# Mutations in a minibinder against a Halopseudomonas DUF3509 domain-containing protein

Target sequence: MIRLTAVSQQLLAHQLKSPGSFLTVLQRHTGERIRALLTTERQGDRISLTLRAHGTVNSTSLPAKQAETTLKRRAQRWIEDCANGRLECAA

Starting binder sequence: SSPEEEEERLYRAMTPAEKAIFEEIRSVNMRFGNKLHKNPRLSAKENRDAIRAFSEIKEKVKKLPPSKMAGEMSRYFEDVIEMYEERLAAQ

Structure prediction before any mutation:
């Protein structure tokens, strides 16, 4: 299981409020670290997320109008799904 | 408690000094992350500037009282500095 590190989870909350590109770190339960570039951009009533990691690029779009905790949870789930090689789908 | 709940508690327990350093991480990460997004091939100078900026913050964290968040920040610095060092070495 690959998950965002504690610092990267906190940076995600900021990045959703102030769009831009942040270096994001994920960690496998074995200790292996994965470095990625997360880019967020406000597009009208949606926020686009693009994750660039080691030769792969994944993108998604989330409604901007929702509770901050819900938006962060959905974004984090999507980022972690990408890192774990899972298909992006409705949860 | 869940990992998400534990992380929220960790953030809320941050001292003012830790929060100030977290804001420095956020600012530097956004600055250089945006440069990477705009131009994936940073110059040698830009990579050295990033290494210097994160290293300066890392030194401030070393002066903090030991805490779980200080430890997480130190690990984060190791990851991001290593990434920029790898980029510099590849030029």
């Amino acid at each position: 299981m690959i998950r965002l590190t504690a610092v990267s989870q906190q940076l995600l909350a900021h990045q959703l409020k102030s769009p831009g590109s942040f270096l994001t770190v994920l960690q496998r339960h074995t200790g292996e670290r994965i470095r990625a570039l997360l880019t967020t951009e406000r597009q009208g009533d949606r926020i686009s997320l693009t994750l660039r990691a080691h030769g792969t690029v994944n993108s998604t779009s989330l409604p901007a109008k929702q509770a901050e905790t819900t938006l962060k949870r959905r974004a984090q789930r999507w980022i972690e799904d990408c890192a774990n090689g899972r298909l992006e789908c409705a949860a | 408690s869940s990992p998400e709940e534990e992380e929220e508690r960790l953030y809320r327990a941050m001292t003012p000094a830790e929060k100030a350093i977290f804001e420095e991480i956020r600012s530097v990460n956004m600055r250089f992350g945006n440069k990477l997004h705009k131009n994936p091939r940073l110059s040698a100078k830009e990579n050295r500037d990033a290494i210097r900026a994160f290293s300066e913050i890392k030194e401030k964290v070393k002066k903090l009282p030991p805490s779980k968040m200080a430890g997480e920040m130190s690990r984060y610095f190791e990851d991001v500095i290593e990434m920029y060092e790898e980029r510099l070495a590849a030029q």

All structures and binding effects here are computed rather than measured, and could be mistaken.

1. Q: Is the Val80Leu variant predicted to be a stronger or weaker binder than its parent, the starting design? A: Neither, about on par. Both side chains pack from binder helix 4 against target Leu23, so the extra carbon finds no new partner. The parent, meaning the best design so far, stays.

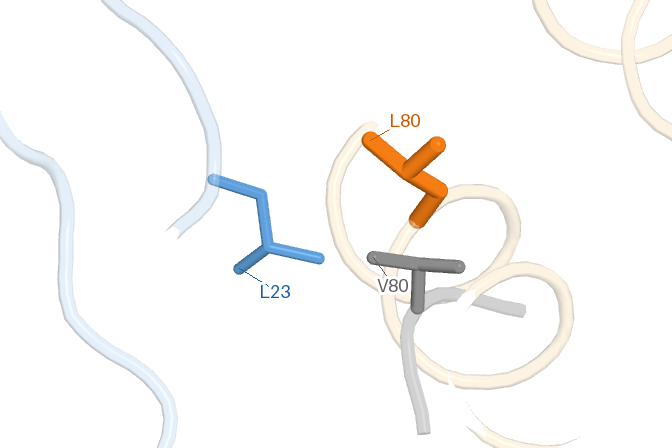
Val80Leu beside target Leu23, with the old side chain gray, the new one orange and the target's residues blue. The close-ups each come from a single predicted structure, whose polar contacts are dashed; a bond that most other predictions lack is treated as absent in the text.

2. Q: True or false: Glu7Leu+Phe22Ser+Tyr76Ile would cost the binder some predicted binding. A: True, binding is lost, and the parent stays. Binder Leu7 loses hydrogen bonds to target Ala6 and Gln9. Binder Ser22 trades packing on target Gln10 and Leu11 for a hydrogen bond to Gln10, while binder Ile76 loses contact with target Leu11 and the Leu23 backbone. Any of these could be responsible.

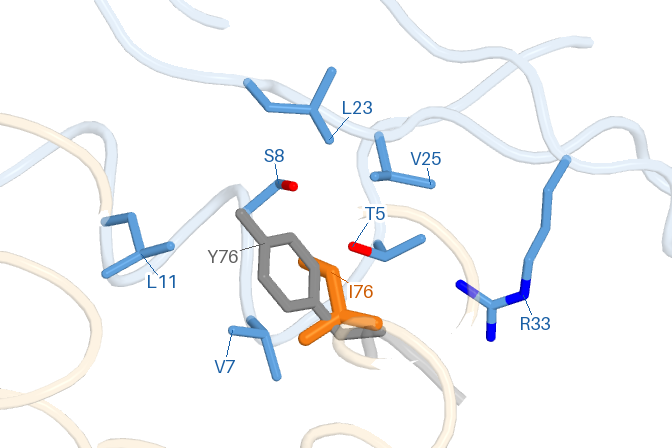
Tyr76Ile with target Val7, Leu11, Leu23 and Val25.

3. Q: True or false: with Tyr76Glu, the binder is no longer expected to bind as well as the parent. A: False; it is predicted to bind better, and becomes the parent. This helix 4 position gives up target Leu11 and a hydrogen bond to the Leu23 backbone, but still packs against Val7 and Val25 and now hydrogen-bonds to Thr5 and Ser8. Pairing a carboxylate with these hydroxyl-bearing target residues probably outweighs the losses.

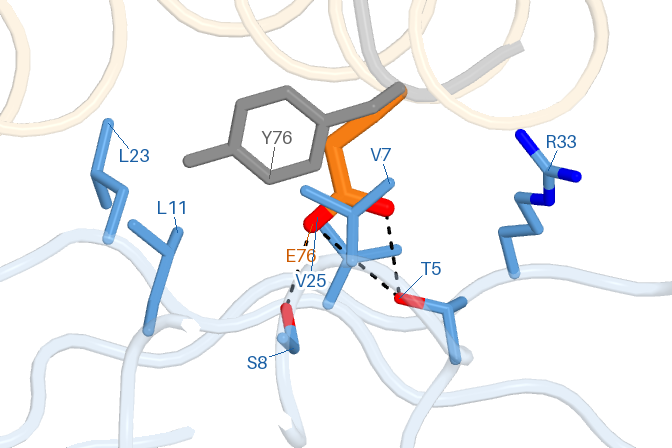
Tyr76Glu with target Thr5, Val7, Ser8, Leu11, Leu23 and Val25.

4. Q: Which better describes the Pro3Gln variant in the predictions: a stronger binder than the parent, or a weaker one? A: Neither; it binds equivalently and is not kept. Early in binder helix 1, proline only grazes the target, whereas glutamine hydrogen-bonds to target Arg3. Such a bond may do little more than replace one with water.

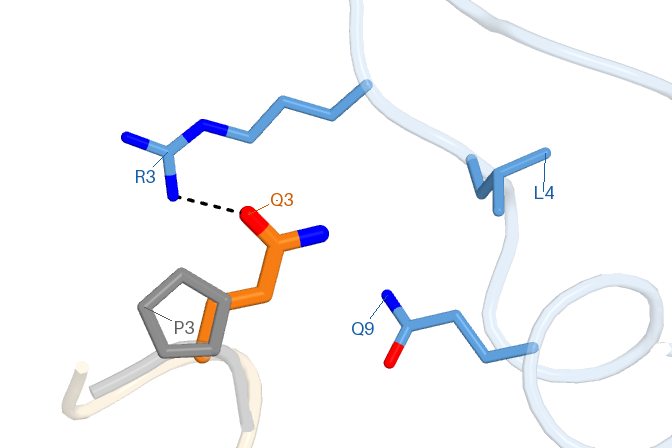
Pro3Gln with target Arg3, Leu4 and Gln9.

5. Q: Characterise the effect of Glu76Val on binding. A: Unfavourable: predicted binding suffers. Valine still touches target Val7, but loses Val25 and the hydrogen bonds to Thr5 and Ser8. Binder Asn29 also loses its bond to the target Leu23 backbone. The parent keeps Glu76.

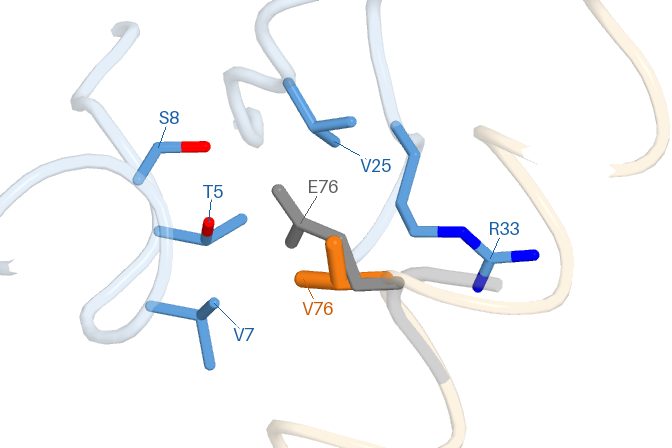
Glu76Val with target Thr5, Val7, Ser8 and Val25.

6. Q: Is the Glu76Leu variant modelled as a stronger or weaker binder than the parent? A: Weaker, so it is dropped. Leucine makes neither hydrogen bond and only brushes target Val7, Ser8 and Val25. Together with valine, it suggests that aliphatic bulk cannot replace glutamate's polar contacts.

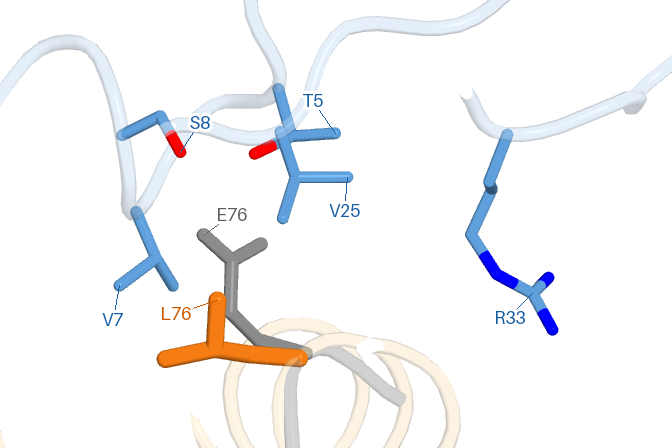
Glu76Leu with target Thr5, Val7, Ser8 and Val25.

7. Q: True or false: Glu86Arg would cost the binder some binding. A: False; predicted binding is retained, and the parent stays. Late in binder helix 4, glutamate forms a salt bridge with target Arg35, while arginine finds no lasting partner. Other binder acids nearby, and a new bridge from binder Glu76 to target Arg33, may compensate.

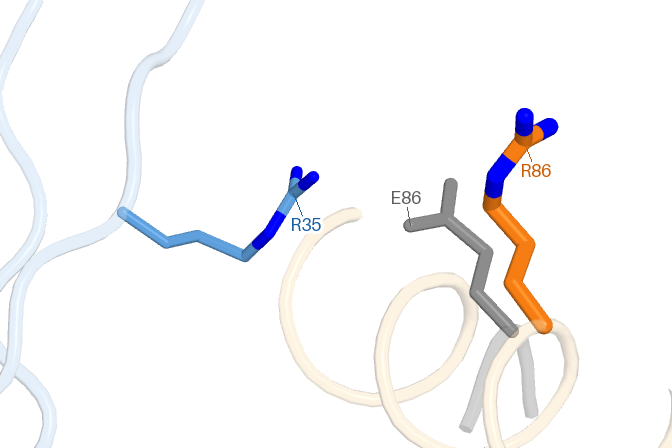
Glu86Arg with target Arg35.

8. Q: True or false: with Arg75Glu, the binder is no longer predicted to bind as well as the parent. A: False; it is expected to bind just as well. On binder helix 4, a positive charge near target Arg33 gives way to a salt bridge. However, binder Asp79 loses its own bridge to that arginine, so the effects may cancel. The mutation is not kept.

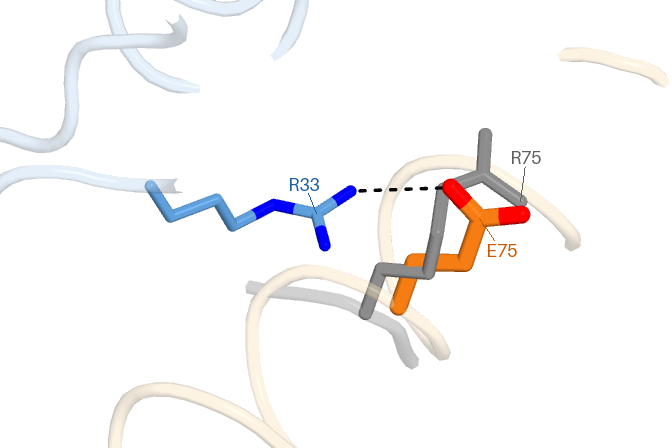
Arg75Glu with target Arg33.

9. Q: Which better describes the Glu7Ala variant as modelled: a stronger binder than the parent, or a weaker one? A: A stronger binder, and the new parent. This helix 1 position loses a hydrogen bond to target Gln10 and a salt bridge to target Lys72. Alanine sits against target Ala6 and Gln9, and binder Tyr11 gains contact with target His14. A small side chain may let the helices fit together better.

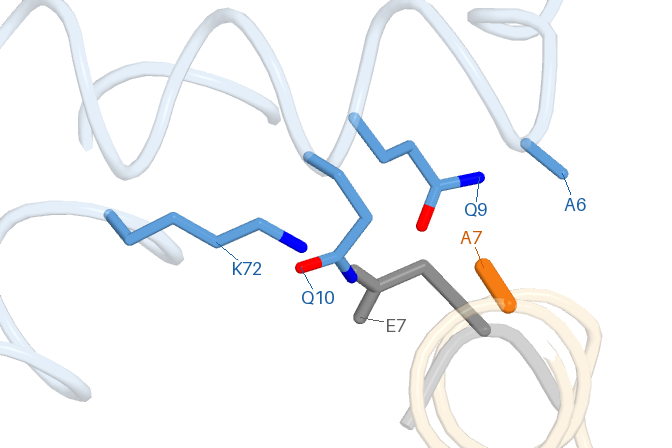
Glu7Ala with target Ala6, Gln9, Gln10 and Lys72.

10. Q: Characterise the effect of Phe77Leu+Val80Ile+Met83Asp on binding. A: Favourable: predicted binding improves, and all three helix 4 mutations enter the parent. Binder Asp83 keeps methionine's packing against target Leu23 and Arg35 and adds a salt bridge to the latter. Before and after, binder position 77 has no stable target contact and position 80 only marginal ones. The bridge is a plausible cause, but no mutation is tested alone.

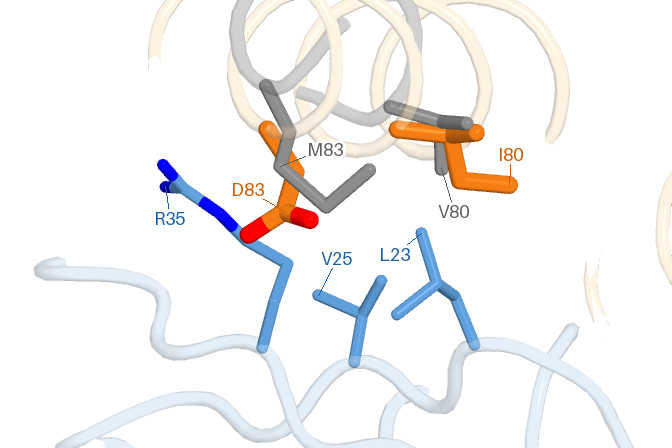
Met83Asp and Val80Ile with target Leu23, Val25 and Arg35.

11. Q: Is the Pro3Ala+Asp83Gly+Tyr84Ile variant predicted to bind more strongly or more weakly than the parent? A: Neither, about on par, so the parent stays. Binder position 3 remains peripheral, Gly83 loses the bridge to target Arg35, and both Gly83 and Ile84 release target Leu23. New contacts, including binder Phe32 against target Leu23, may compensate. This cautions against crediting binder Asp83 alone for the previous gain.

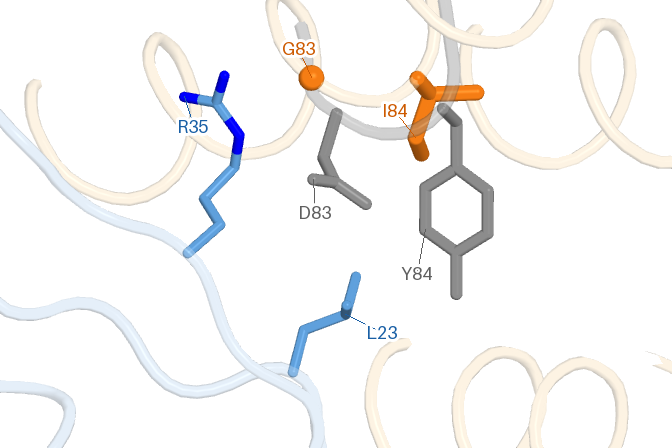
Asp83Gly and Tyr84Ile with target Leu23 and Arg35.

12. Q: True or false: Phe22Leu would cost the binder some binding. A: False; computed binding is retained, though the mutation is not kept. On binder helix 2, leucine holds on to target Gln10 and Leu11 but lacks the ring's reach to Val7 and His14. The remaining packing seems sufficient.

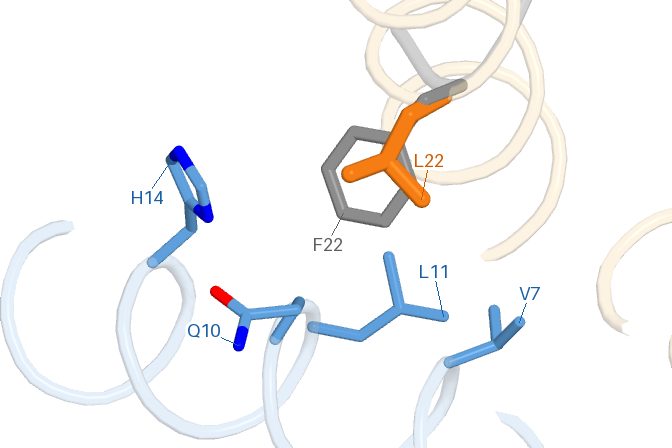
Phe22Leu with target Val7, Gln10, Leu11 and His14.

13. Q: True or false: with Asn29Gln+Asp79Leu+Tyr84Arg, the binder is no longer expected to bind as well as the parent. A: True, it is predicted to bind far less well, and is dropped. Binder Leu79 preserves packing but cannot form aspartate's salt bridges to target Arg33 and Arg35. Binder Gln29 and Arg84 both lose packing against target Leu23, although Gln29 keeps the hydrogen bond to its backbone. The lost charge pairs are a likely contributor, but are not isolated here.

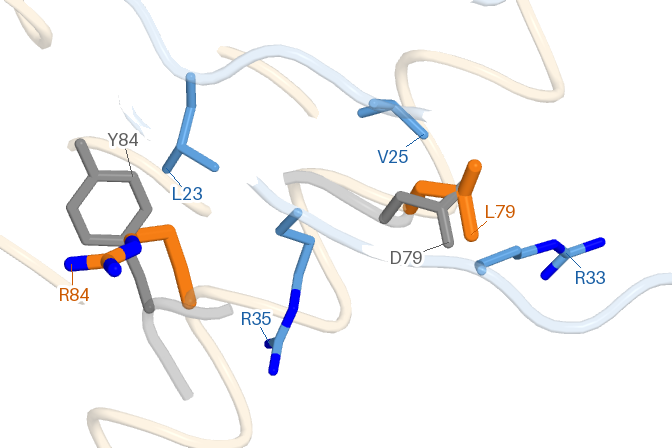
Asp79Leu and Tyr84Arg with target Leu23, Val25, Arg33 and Arg35.

14. Q: Which better describes the Gly71Gln+Glu72Lys+Arg75Lys variant as computed: stronger than the parent, or weaker? A: Neither; it binds equivalently, and the parent stays. Along binder helix 4, position 71 still has no firm contact, Lys72 settles against target Ala6, and Lys75 leaves a positive charge beside target Arg33, as arginine does.

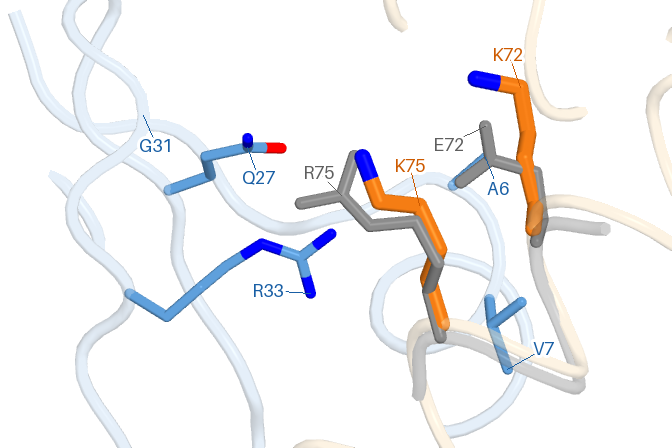
Arg75Lys and Glu72Lys with target Ala6, Val7 and Arg33.

15. Q: Characterise the effect of Glu23Tyr on binding. A: Neutral: predicted binding is essentially unaltered. From binder helix 2, tyrosine packs against target His14, which glutamate hardly reaches. The added contact brings no evident benefit, and the parent stays.

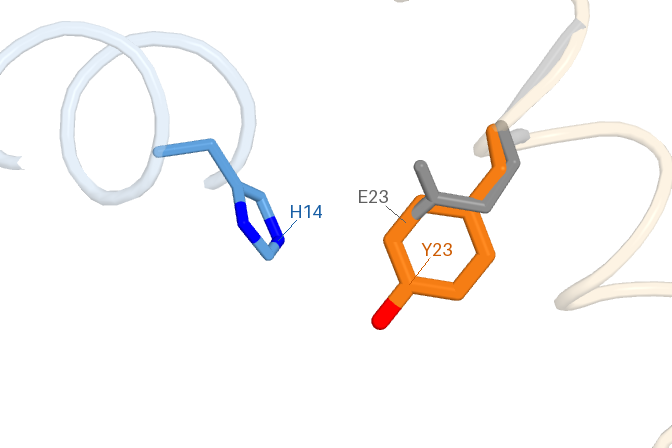
Glu23Tyr with target His14.

16. Q: Is the Glu82Asp variant expected to be a stronger or weaker binder than the parent? A: Neither, about on par, and it is not kept. The shorter acid on helix 4 loses its salt bridge to target Arg35. That bridge may be dispensable because binder Asp79, Asp83 and Glu86 pair with the same arginine.

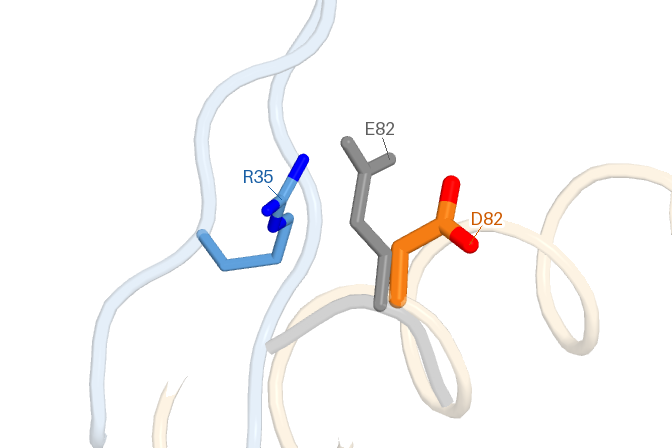
Glu82Asp with target Arg35.

17. Q: True or false: Met30Leu+Gly33Ser+Glu72Val would cost the binder some binding. A: True, much predicted binding is lost, and the parent stays. On binder helix 2, position 30 shifts from target Gly20 to target Phe22, which binder Ser33 now also touches. Binder Val72 meets target Val7, and binder Asp79 loses its bridge to target Arg35. That loss, or crowding where glycine leaves room, may matter, but the contacts do not settle the cause.

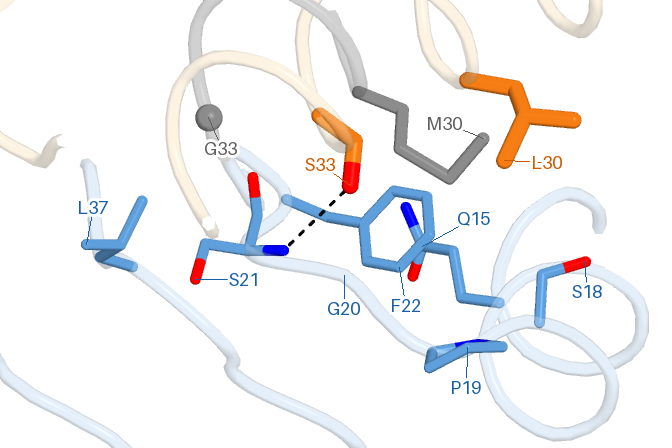
Met30Leu and Gly33Ser with target Gly20, Ser21, Phe22 and Leu37.

18. Q: True or false: with Tyr11Phe+His37Arg+Arg75Lys, the binder is no longer predicted to bind as well as the parent. A: False; it is modelled to bind just as well, and the parent stays. Binder Phe11 keeps target Gln10 but loses His14. Binder Arg37 still rests on target Thr39, and binder Lys75 preserves the like charge near target Arg33.

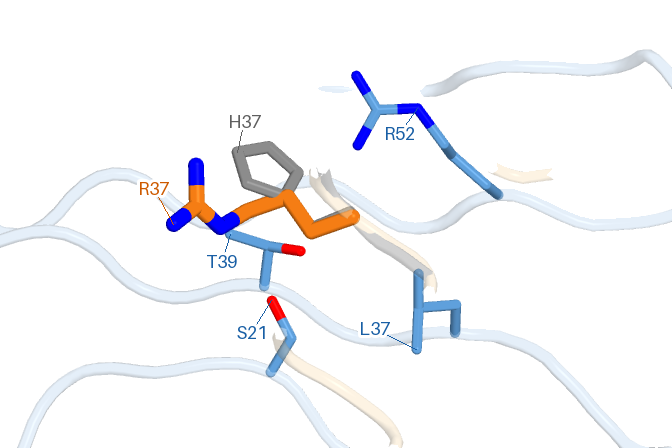
His37Arg with target Ser21, Leu37, Thr39 and Arg52.

19. Q: Which better describes the Glu23Val variant in the predictions: a stronger binder than the parent, or a weaker one? A: Neither; it binds equivalently and is not kept. Valine gives up glutamate's glancing contact with target His14. With tyrosine also neutral, binder position 23 appears to contribute little.

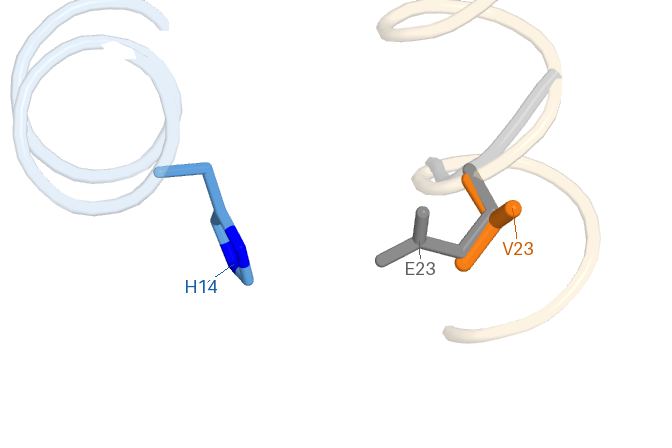
Glu23Val with target His14.

The best design carries Glu7Ala+Tyr76Glu+Phe77Leu+Val80Ile+Met83Asp. It is predicted to bind far better than the starting design, and its interface is modelled with confidence.

Final binder sequence: SSPEEEAERLYRAMTPAEKAIFEEIRSVNMRFGNKLHKNPRLSAKENRDAIRAFSEIKEKVKKLPPSKMAGEMSRELEDIIEDYEERLAAQ

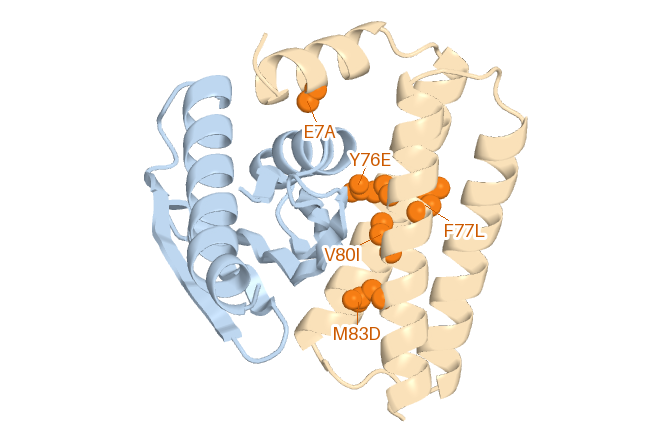
The final complex, with the target pale blue, the binder pale orange and side chains that differ from the start as orange spheres.

What does this target want from a binder? The predictions favour acids on binder helix 4. The clearest case is Glu76, which hydrogen-bonds to target Thr5 and Ser8 while packing against target Val7 and Val25. Binder Asp79 pairs with target Arg33 and Arg35, and both large predicted losses remove its Arg35 bridge, though each involves several mutations. The binder's acids at 82, 83 and 86 also engage that arginine, but each bridge appears individually dispensable.

On binder helix 1, the predictions favour a small alanine over glutamate at position 7. On helix 2, the best design has a hydrophobic residue at 22, where phenylalanine or leucine can cover target Leu11, and Asn29 bonding to the target Leu23 backbone. Binder positions 3, 23 and 75 tolerate the substitutions tried.

The predictions argue against valine or leucine at binder position 76. Less certainly, because the evidence comes from combined mutations, they also argue against removing the charge at binder position 79 or altering binder Met30 and Gly33 near target Phe22.